Designing an antibody against a FabZ-family dehydratase: a residue-by-residue account

The target is a 3-hydroxyacyl-ACP dehydratase FabZ family protein from Actinomycetes. Its site poses a mixed chemical problem. A greasy patch of aliphatic and aromatic side chains lies beside a strip of positively charged ones, with a lone acid between them, and exposed strand backbone offers further hydrogen bonds. A binder has to bury oil against oil, set acids against the basic strip and still satisfy the backbone. Everything below, structures and outcomes alike, is computed by a structure prediction model; no experiment has tested it.

Target sequence: MSELLEAPLVLREHTGDRVVASFAIGAEEPVFAGHYPDFPILPGVLLFDCVHRVVRETAPGPVELSAVDSCRFTGAVYPGDTVTVTLQWKGEQVSATVHSGQQQAAKMKLSYRGVS

Starting antibody, heavy-chain and light-chain variable domains: VH: DVQLQESGPSLVKPSQTLSLTCSVTGDSSGDVSWSWIRKFPGNRLEYMGYVFVYGIKRYNPSLKSRISITRDTSKNQYYLDLNSVTTEDTATYYCANQDFEYWGQGTLVTVSA VL: DIVLTQSPATLSVTPGNSVSLSCRASQSVDDELHWYQQKSHESPRLLIKFASELVSGIPSRFSGSGSGTDFTLSINSVETEDFGMYFCQQLDNQPYTFGGGTKLEIK

Backbone model:
């Protein structure tokens, strides 16, 4: 799904209902070659995929996305940026923000359900 | 950077299915969902629902099981089907992108015998 | 669903005067509120995003304020081109509901 973004996930915090993880977006990421090579930005779909990847890798068991309750893209991400994903769980819903430095790039609320 | 255009019939008979197409051109790579909205006579806007690029859909409960929103990603087209229409479904129908910065021009659909 | 209540339903104003339009949400939507203008036979035109961010190309006489449940759209020195319908929309949670609208008309 988001294998075009090859940056490794670096877990920064996982305490209770809060998760913080980061991705260092290298200028060599394949997605930039095929997407506005003269002025590349990370597409919003990949910001969503960063959040979804953090959810999948930090959930206590397998989960599937059941709803996108809200999803807003509020800023751009460029090659060389470090993207920080912050999750806050409330029941089956996660509230997530994506930052590049101090700038918020995305804000989402996603609903998940466990799979067996 | 994105253009949207609604198309479909302007007249539908009661009990039939209203079917509309939203055609998207330009750079839509920053958008993850596409919404349908309608405006009734009397200037009331109703958010109808969305389809997400990964196939997740969510509909306004007021439309219950009458609504279906689907997509053809190869054509960059998004479809609205509204079943069992009545005269109360007469409205101008719009599609819009993720952040509602871009709307189609709207298409008036009249439901009449 | 989050209910947005707009008031007044109709606002009559003489060009040159200033007005404020209200939108109240049934629960907090933080800053996830947009304001639109819609004239007859046109698509909605986004004026303000995130409660207070003026959209590029919109005249600076428009401004937005508020957070949580109470929001205001202000128009300083109304011009004749400003008459029409104004809607708020929340984008905090699906379905992304709209308010009932305020009609701004010439006095």
């Amino acid at each position: 799904m988001s294998e075009l973004l090859e940056a490794p996930l670096v877990l920064r915090e996982h305490t209770g209902d809060r998760v913080v993880a980061s991705f260092a977006i290298g200028a060599e990421e394949p997605v930039f070659a095929g997407h506005y090579p003269d002025f590349p930005i990370l597409p919003g779909v990949l910001l969503f995929d960063c959040v979804h990847r953090v959810v999948r890798e930090t959930a206590p068991g397998p989960v599937e996305l059941s709803a996108v309750d809200s999803c807003r893209f509020t800023g751009a991400v460029y090659p060389g940026d470090t993207v920080t994903v912050t999750l806050q769980w409330k029941g089956e819903q996660v509230s997530a923000t994506v930052h590049s430095g101090q700038q918020q790039a995305a804000k989402m609320k996603l609903s998940y359900r466990g799979v067996s | 950077d994105v253009q949207l255009q609604e198309s479909g019939p302007s007249l539908v008979k009661p009990s039939q299915t209203l079917s509309l197409t939203c055609s998207v051109t330009g750079d839509s790579s920053g958008d993850v969902s596409w919404s349908w909205i309608r405006k009734f006579p009397g200037n009331r806007l109703e958010y109808m629902g969305y389809v997400f690029v990964y196939g997740i859909k969510r509909y306004n409960p007021s439309l219950k099981s009458r609504i279906s929103i689907t997509r053809d990603t190869s054509k960059n087209q998004y479809y609205l089907d509204l079943n069992s229409v009545t005269t109360e479904d007469t409205a101008t129908y719009y599609c819009a992108n993720q952040d509602f910065e871009y709307w189609g021009q709207g298409t008036l659909v009249t439901v009449s015998a | 669903d989050i209910v947005l209540t707009q008031s007044p339903a109709t606002l009559s104003v003489t060009p040159g005067n200033s007005v404020s339009l209200s939108c109240r949400a049934s629960q907090s939507v933080d800053d996830e509120l947009h304001w639109y203008q819609q004239k007859s036979h046109e698509s909605p035109r986004l004026l303000i995003k995130f409660a207070s961010e003026l959209v590029s190309g919109i005249p600076s006489r428009f401004s937005g304020s508020g957070s949580g449940t109470d929001f205001t759209l202000s128009i300083n020195s109304v011009e004749t081109e400003d008459f029409g319908m104004y809607f708020c929309q929340q984008l905090d949670n699906q379905p992304y509901t709209f308010g009932g609208g305020t009609k701004l008309e010439i006095k």

Residues are numbered sequentially along each chain. In the starting model, heavy-chain Val32, Phe52, Tyr54 and Ile56 cover the greasy patch, which includes the target's Val45, Phe48, Leu65, Val68 and Phe73. Heavy-chain Arg58 pairs with the target's Asp69. Light-chain Asp30, Glu32 and Asp92 face its basic strip of Arg72, Lys107 and Lys109. This antibody is the first working design.

1. Light-chain Asp92Pro + Asn93Val may render the binder less potent at binding the target than the working design, by the model's prediction. Both residues sit in the third light-chain loop. Asp92 forms a salt bridge with the target's Lys109, while Asn93 only grazes Asp69 and Gln93. The new side chains are not placed confidently, so their contacts cannot be read. A likely reason for the drop is that proline has no charge to offer the lysine. The working design stays as it was.

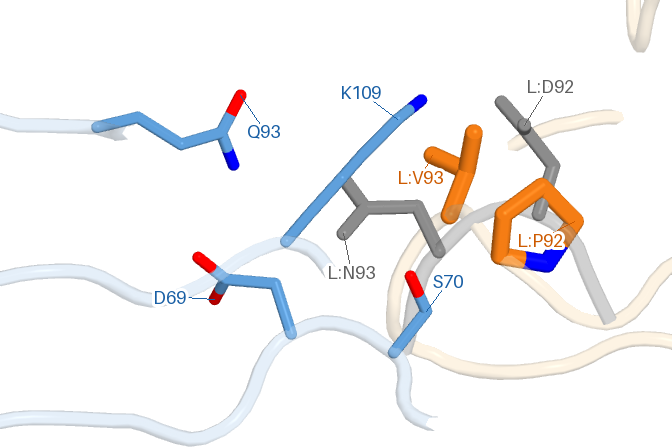
Light-chain Asp92Pro and Asn93Val laid onto the earlier pose, with old side chains gray, new ones orange, and the target's Asp69, Ser70, Gln93 and Lys109 blue. In every panel, a dashed line is a polar contact in that particular model; the discussion ignores those that don't recur across predictions.

2. For heavy-chain Asp27Trp + Gln98Met, the model expects binding to fall. Asp27, in the first heavy-chain loop, hydrogen-bonds to the target's Tyr36 and rests against it. Gln98, in the third loop, uses its side chain to hydrogen-bond to the backbone of Cys71 and also covers Phe73. Neither replacement has a reliable modelled position. Methionine's side chain cannot form an ordinary hydrogen bond like glutamine's, which may explain part of the loss, but the pair cannot be separated. Neither substitution is kept.

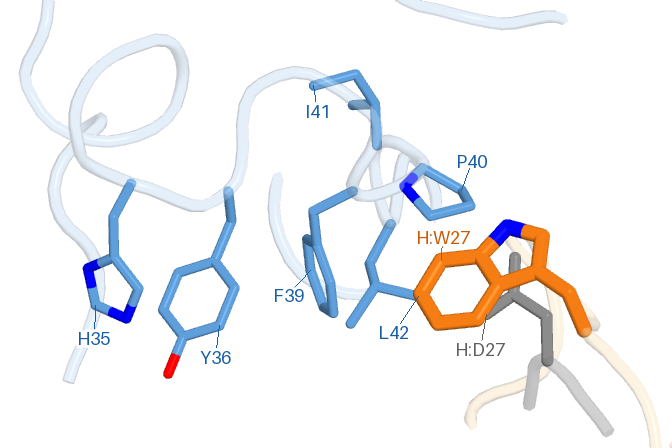
Heavy-chain Asp27Trp near the target's His35, Tyr36, Phe39, Pro40, Ile41 and Leu42.

3. The heavy-chain Ile56Val + light-chain Phe50Gln variant's binding to the target is predicted to outperform the working design by a wide margin. Heavy-chain Ile56 lies in the second loop against the target's Leu65, Ser66 and Ala67; the smaller Val56 still covers Leu65 and Ala67. Light-chain Phe50 leans on Arg72 and Thr74, whereas Gln50 makes only light contact there and with Lys107. Glutamine is polar, and so probably better suited than phenylalanine to these polar and charged neighbors. Elsewhere, light-chain Asp30 loses its salt bridge with Lys107, Glu32 now lies against that lysine, and the backbone of Asp92 gains a hydrogen bond to Lys109. How the benefit divides between the two changes is unknown. Both are carried forward in the new working design.

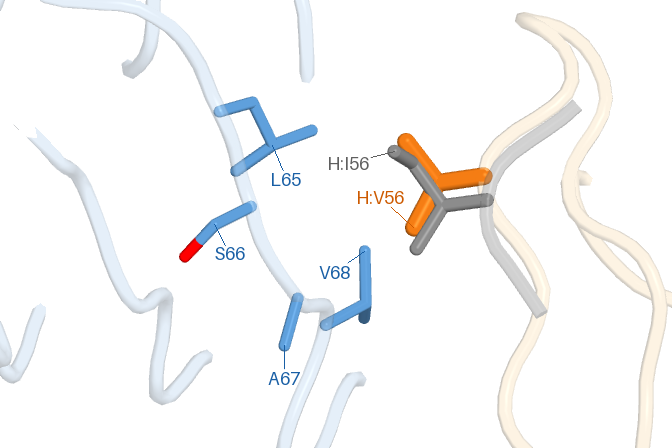
Heavy-chain Ile56Val near the target's Leu65, Ser66, Ala67 and Val68.

4. One would expect the heavy-chain Gln98Phe + Asp99Asn variant, compared with the working design, to bind the target much more weakly. These neighbors sit in the third loop. Phe98 still covers the target's Phe73 but gives up the hydrogen bond to the backbone of Cys71. Asp99 has a salt bridge with Arg72, and Asn99 has no lasting contact at all. Asparagine is neutral, so losing the charge pairing plausibly contributes, as does losing Gln98's polar group. The working design is retained.

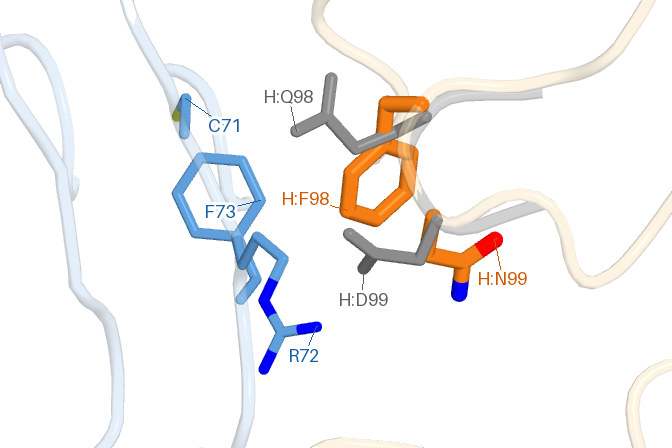
Heavy-chain Gln98Phe and Asp99Asn near the target's Cys71, Arg72 and Phe73.

5. The predicted verdict on heavy-chain Val53Leu + Gln98Phe is strongly reduced binding. In the second loop, Val53 only brushes the target's Val45; Leu53 reaches it properly. Phe98 again keeps Phe73 and loses the hydrogen bond to Cys71. Light-chain Tyr96 gains contact with Asp69, including a side-chain hydrogen bond to its backbone, but heavy-chain Tyr54 pulls away from Val45 and Asp49. The extra greasy contact at position 53 evidently does not make up for what is lost. Phenylalanine at 98 now appears in two poor pairs, which casts suspicion on it without proving the case. The working design does not change.

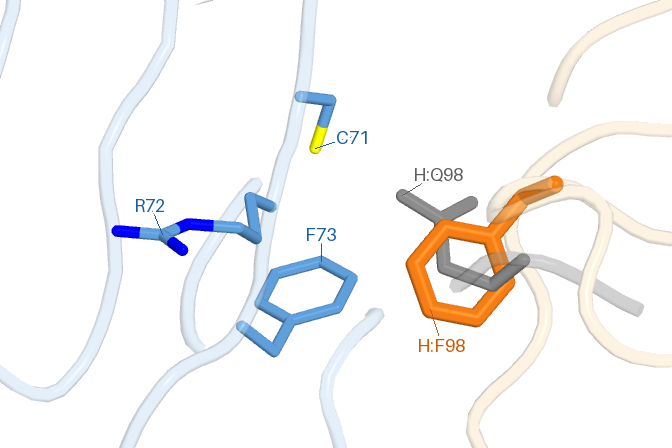
Heavy-chain Gln98Phe near the target's Cys71, Arg72 and Phe73.

6. Of the two, the working design and the heavy-chain Ser28Thr + Asp99Asn variant, the better predicted binder of the target is the working design. Residue 28, in the first loop, has no steady contact with the target as serine or as threonine. Asn99 still touches Arg72 and hydrogen-bonds to it, but the salt bridge is gone. A neutral hydrogen bond is probably a poorer match for arginine's positive charge than aspartate's negative one. Asp99 and Ser28 both remain.

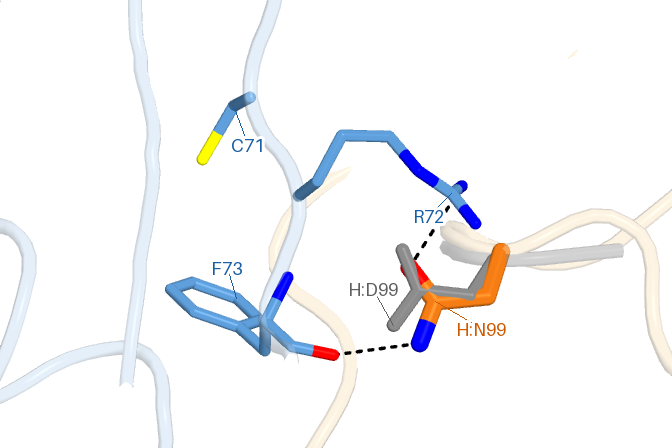
Heavy-chain Asp99Asn near the target's Cys71, Arg72 and Phe73.

7. Heavy-chain Val56Leu + Asp99Arg may render the binder far less potent at binding the target than the working design, on the model's estimate. Val56 covers the target's Leu65 and Ala67, and Asp99 pairs with Arg72. The model cannot settle where either new side chain goes. The plainest suspect is charge: arginine at 99 would bring a positive group to a residue that is already positive. Whether leucine at 56 also does harm cannot be told from this pair. The working design stands.

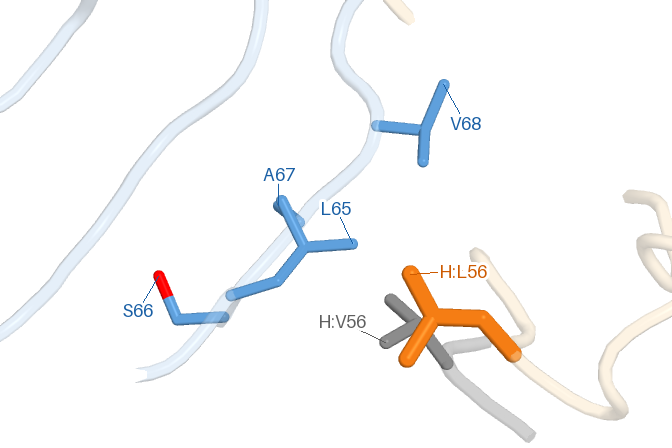
Heavy-chain Val56Leu near the target's Leu65, Ser66, Ala67 and Val68.

8. For heavy-chain Phe52Leu + Tyr54Arg, the model expects binding to fall steeply. Both positions belong to the second loop. Phe52 covers the target's Phe48 and Val68, while Tyr54 rests on Val45, Phe48 and Asp49 and hydrogen-bonds to that aspartate. The variant's own contacts are too uncertain to describe. Together the changes remove two aromatic rings from a greasy patch, a probable cause of the loss, though the share owed to each is unknown. Both aromatic residues stay.

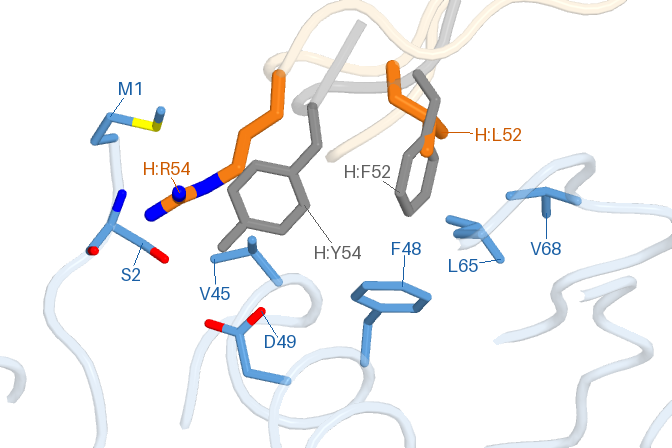
Heavy-chain Tyr54Arg and Phe52Leu laid onto the earlier pose, near the target's Met1, Ser2, Val45, Phe48, Asp49, Leu65 and Val68.

9. The heavy-chain Asp99Gly + light-chain Asn93Thr variant's binding to the target is predicted to underperform the working design badly. Glycine has no side chain with which to keep the salt bridge to Arg72. Light-chain Asn93 only skims Asp69, Gln93 and Lys109, so there is less contact to lose there. Neither new residue is confidently placed. The missing acid is the likelier cause, given the contacts beforehand, but this remains an inference from a paired change. The working design is unaltered.

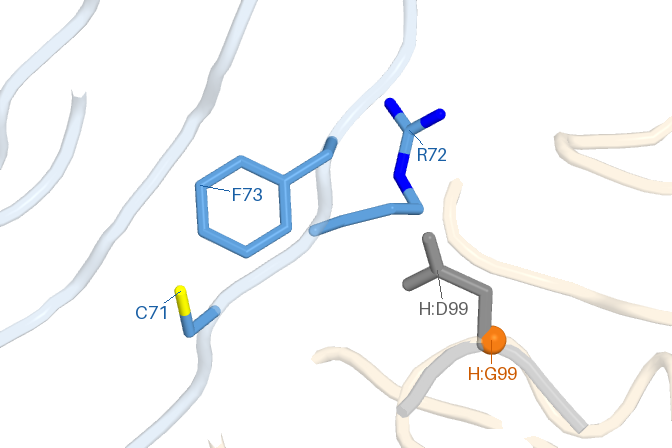
Heavy-chain Asp99Gly near the target's Cys71, Arg72 and Phe73.

10. One would expect the heavy-chain Gly30Asp + light-chain Leu91Gly variant, compared with the working design, to bind the target more weakly. In the first heavy-chain loop, Gly30 makes slight contact with the target's Tyr36, Gly44 and Phe73; Asp30 does little more, grazing Pro43, Gly44 and Phe73. In the third light-chain loop, Leu91 lies against Arg72, and Gly91 does not. Light-chain Tyr96 gains a side-chain hydrogen bond to the backbone of Asp69, but heavy-chain Gln98 loses its own to Cys71. Glycine's lack of a side chain probably costs useful contact. Neither change is adopted.

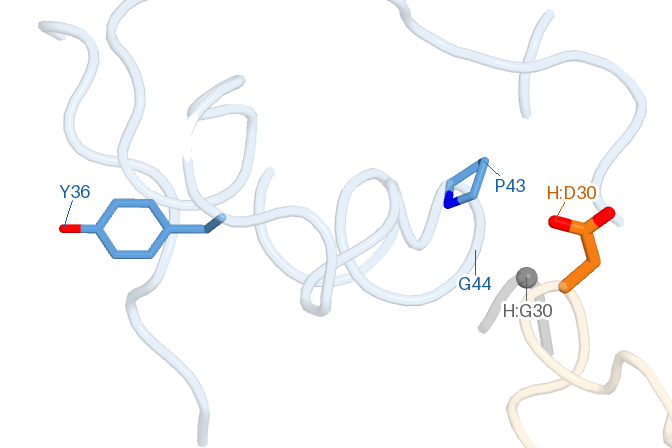
Heavy-chain Gly30Asp near the target's Tyr36, Pro43 and Gly44.

11. The predicted verdict on heavy-chain Asp27Asn + light-chain Asp31Gln is essentially unchanged binding. In the working design, heavy-chain Asp27 barely reaches the target's Tyr36, and Asn27 has no steady contact. Light-chain Asp31, in the first loop, forms a salt bridge with Lys107 that Gln31 does not replace. The contacts do not explain why losing that bridge costs so little; nearby Glu32, which also pairs with Lys107, may cover for it. With no gain predicted, the working design is kept.

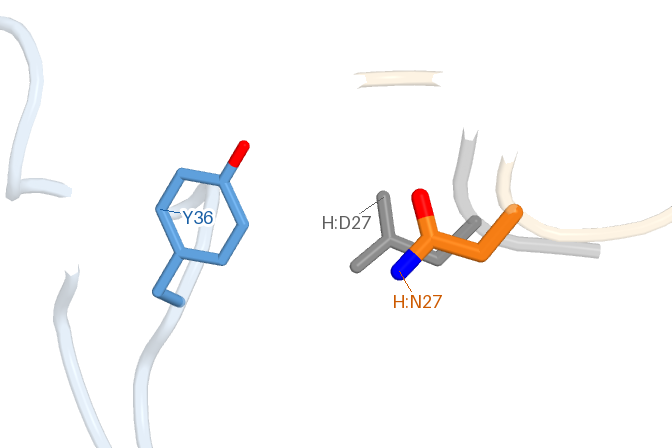
Heavy-chain Asp27Asn near the target's Tyr36.

12. Of the two, the working design and the heavy-chain Tyr50Phe + light-chain Glu32Trp variant, the better predicted binder of the target is, by a wide margin, the working design. Heavy-chain Tyr50 lies against Val68 and hydrogen-bonds to its backbone through the side-chain hydroxyl, which phenylalanine lacks. Light-chain Glu32 forms salt bridges with both Arg72 and Lys107, and tryptophan has no charge to do so. The new positions are not reliably modelled. Either loss could matter, and the pair does not say which dominates. Tyr50 and Glu32 are retained.

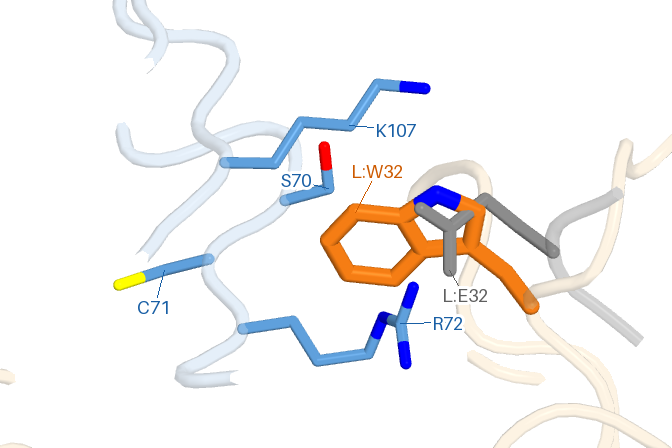
Light-chain Glu32Trp near the target's Ser70, Cys71, Arg72 and Lys107.

13. Heavy-chain Phe52Tyr + Val53Ser may render the binder far less potent at binding the target than the working design, the model predicts. Tyr52 still covers the target's Val68 but no longer Phe48, and Ser53 loses even the faint touch on Val45. Light-chain Glu32 also draws back from Lys107, although its salt bridges are not reported lost. Both substitutions add a polar hydroxyl near greasy residues, which plausibly weakens the fit. The working design remains in place.

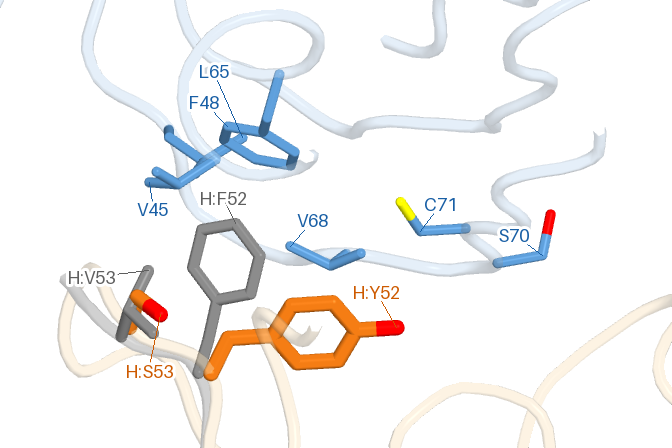
Heavy-chain Phe52Tyr and Val53Ser near the target's Val45, Phe48, Leu65, Val68, Ser70 and Cys71.

14. For heavy-chain Tyr54Phe + light-chain His34Phe, the model expects binding to fall sharply. Phe54 still covers Val45 and Phe48 but loses Asp49, including the hydrogen bond that tyrosine's hydroxyl allows. In the first light-chain loop, His34 hydrogen-bonds to Arg72, whereas Phe34 merely lies against it. Light-chain Asp30 regains a salt bridge with Lys107, yet other light-chain contacts disappear. The common thread is probably lost polarity beside charged target residues. The two effects remain entangled, and the working design is untouched.

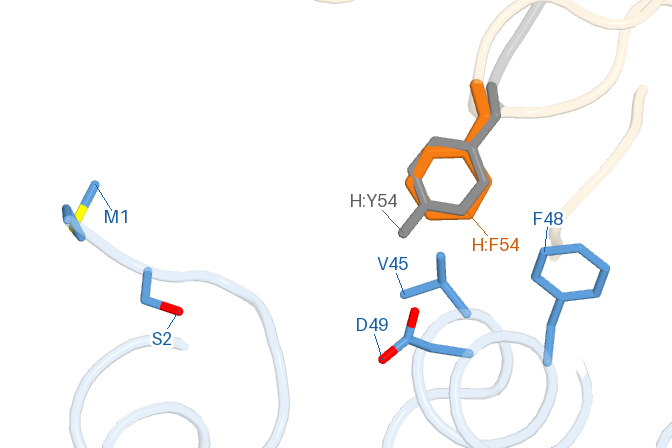
Heavy-chain Tyr54Phe near the target's Met1, Ser2, Val45, Phe48 and Asp49.

15. The heavy-chain Arg58Ile + light-chain Asp31Gln variant's binding to the target is predicted to underperform the working design by a large margin. Arg58, in the second loop, forms a salt bridge with the target's Asp69. Ile58 instead covers Ala67 and Val68, leaving that acid without its partner. Gln31 again loses the bridge to Lys107, but the same change was predicted to be nearly neutral alongside Asp27Asn. That makes the loss of arginine's charge the likelier cause, though not a certain one. Arg58 and Asp31 stay.

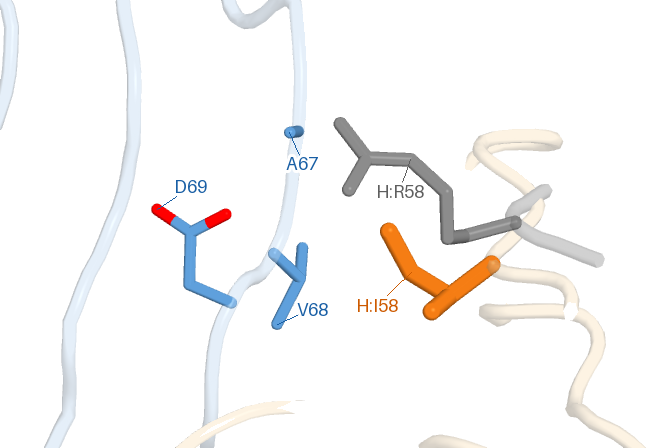
Heavy-chain Arg58Ile near the target's Ala67, Val68 and Asp69.

16. One would expect the heavy-chain Asp27Met + light-chain His34Asp variant, compared with the working design, to bind the target more tightly. Met27 has no steady contact, where Asp27 had only a faint one. Light-chain Asp34 replaces histidine's hydrogen bond to Arg72 with a salt bridge. An acid facing arginine is a natural charge match and the likeliest source of the gain, though the pair was not split. Heavy-chain Ser29 also gains a backbone-to-backbone hydrogen bond with Gly44, and light-chain Gln50 settles against Thr74. Both substitutions enter the working design.

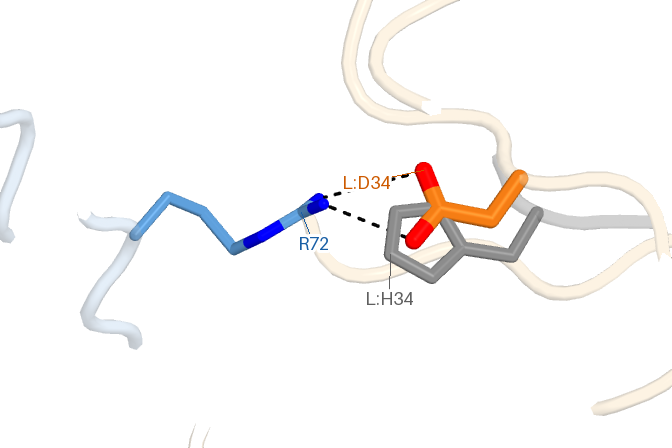
Light-chain His34Asp near the target's Arg72.

Final antibody, heavy-chain and light-chain variable domains: VH: DVQLQESGPSLVKPSQTLSLTCSVTGMSSGDVSWSWIRKFPGNRLEYMGYVFVYGVKRYNPSLKSRISITRDTSKNQYYLDLNSVTTEDTATYYCANQDFEYWGQGTLVTVSA VL: DIVLTQSPATLSVTPGNSVSLSCRASQSVDDELDWYQQKSHESPRLLIKQASELVSGIPSRFSGSGSGTDFTLSINSVETEDFGMYFCQQLDNQPYTFGGGTKLEIK

This last working design is the best overall. It combines heavy-chain Asp27Met and Ile56Val with light-chain His34Asp and Phe50Gln, and it is predicted to bind far more tightly than the starting antibody. Confidence in its modelled interface is moderate.

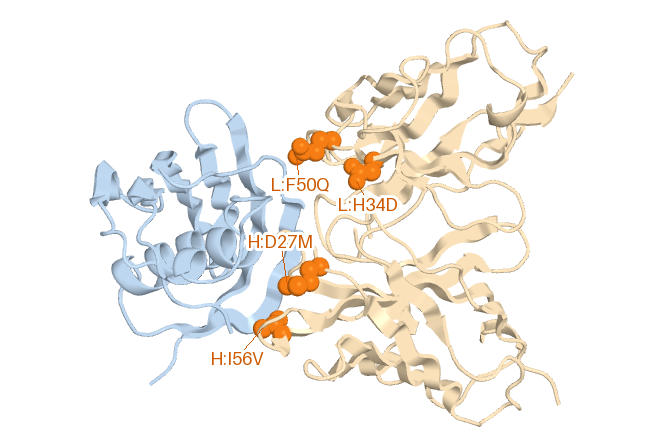
The whole final complex, target pale blue and binder pale orange, with the side chains that differ from the start as orange spheres.

What this target wants, as far as the predictions show, is a greasy heavy-chain center flanked by well-placed charge. They favor phenylalanine at heavy-chain 52 and tyrosine at 54, where a ring meets Phe48 and a hydroxyl serves Asp49. They favor a compact valine at 56, tyrosine at 50 and glutamine at 98, the last two for their side-chain hydrogen bonds to strand backbone. Arginine at 58 suits Asp69. Against Arg72, the predictions favor acids at heavy-chain 99 and light-chain 34 and 32, with Glu32 serving Lys107 as well. Light-chain Asp92 answers Lys109, Leu91 adds contact with Arg72, and a polar glutamine looks suitable at 50. Heavy-chain 27 appears tolerant, and light-chain 31 may be.

What to avoid is stripping acids from the basic strip, putting a positive charge at heavy-chain 99, or trading a hydrogen-bonding side chain for a purely greasy one. Since every design changed two residues at once, these remain leanings, and single substitutions would be the way to test them.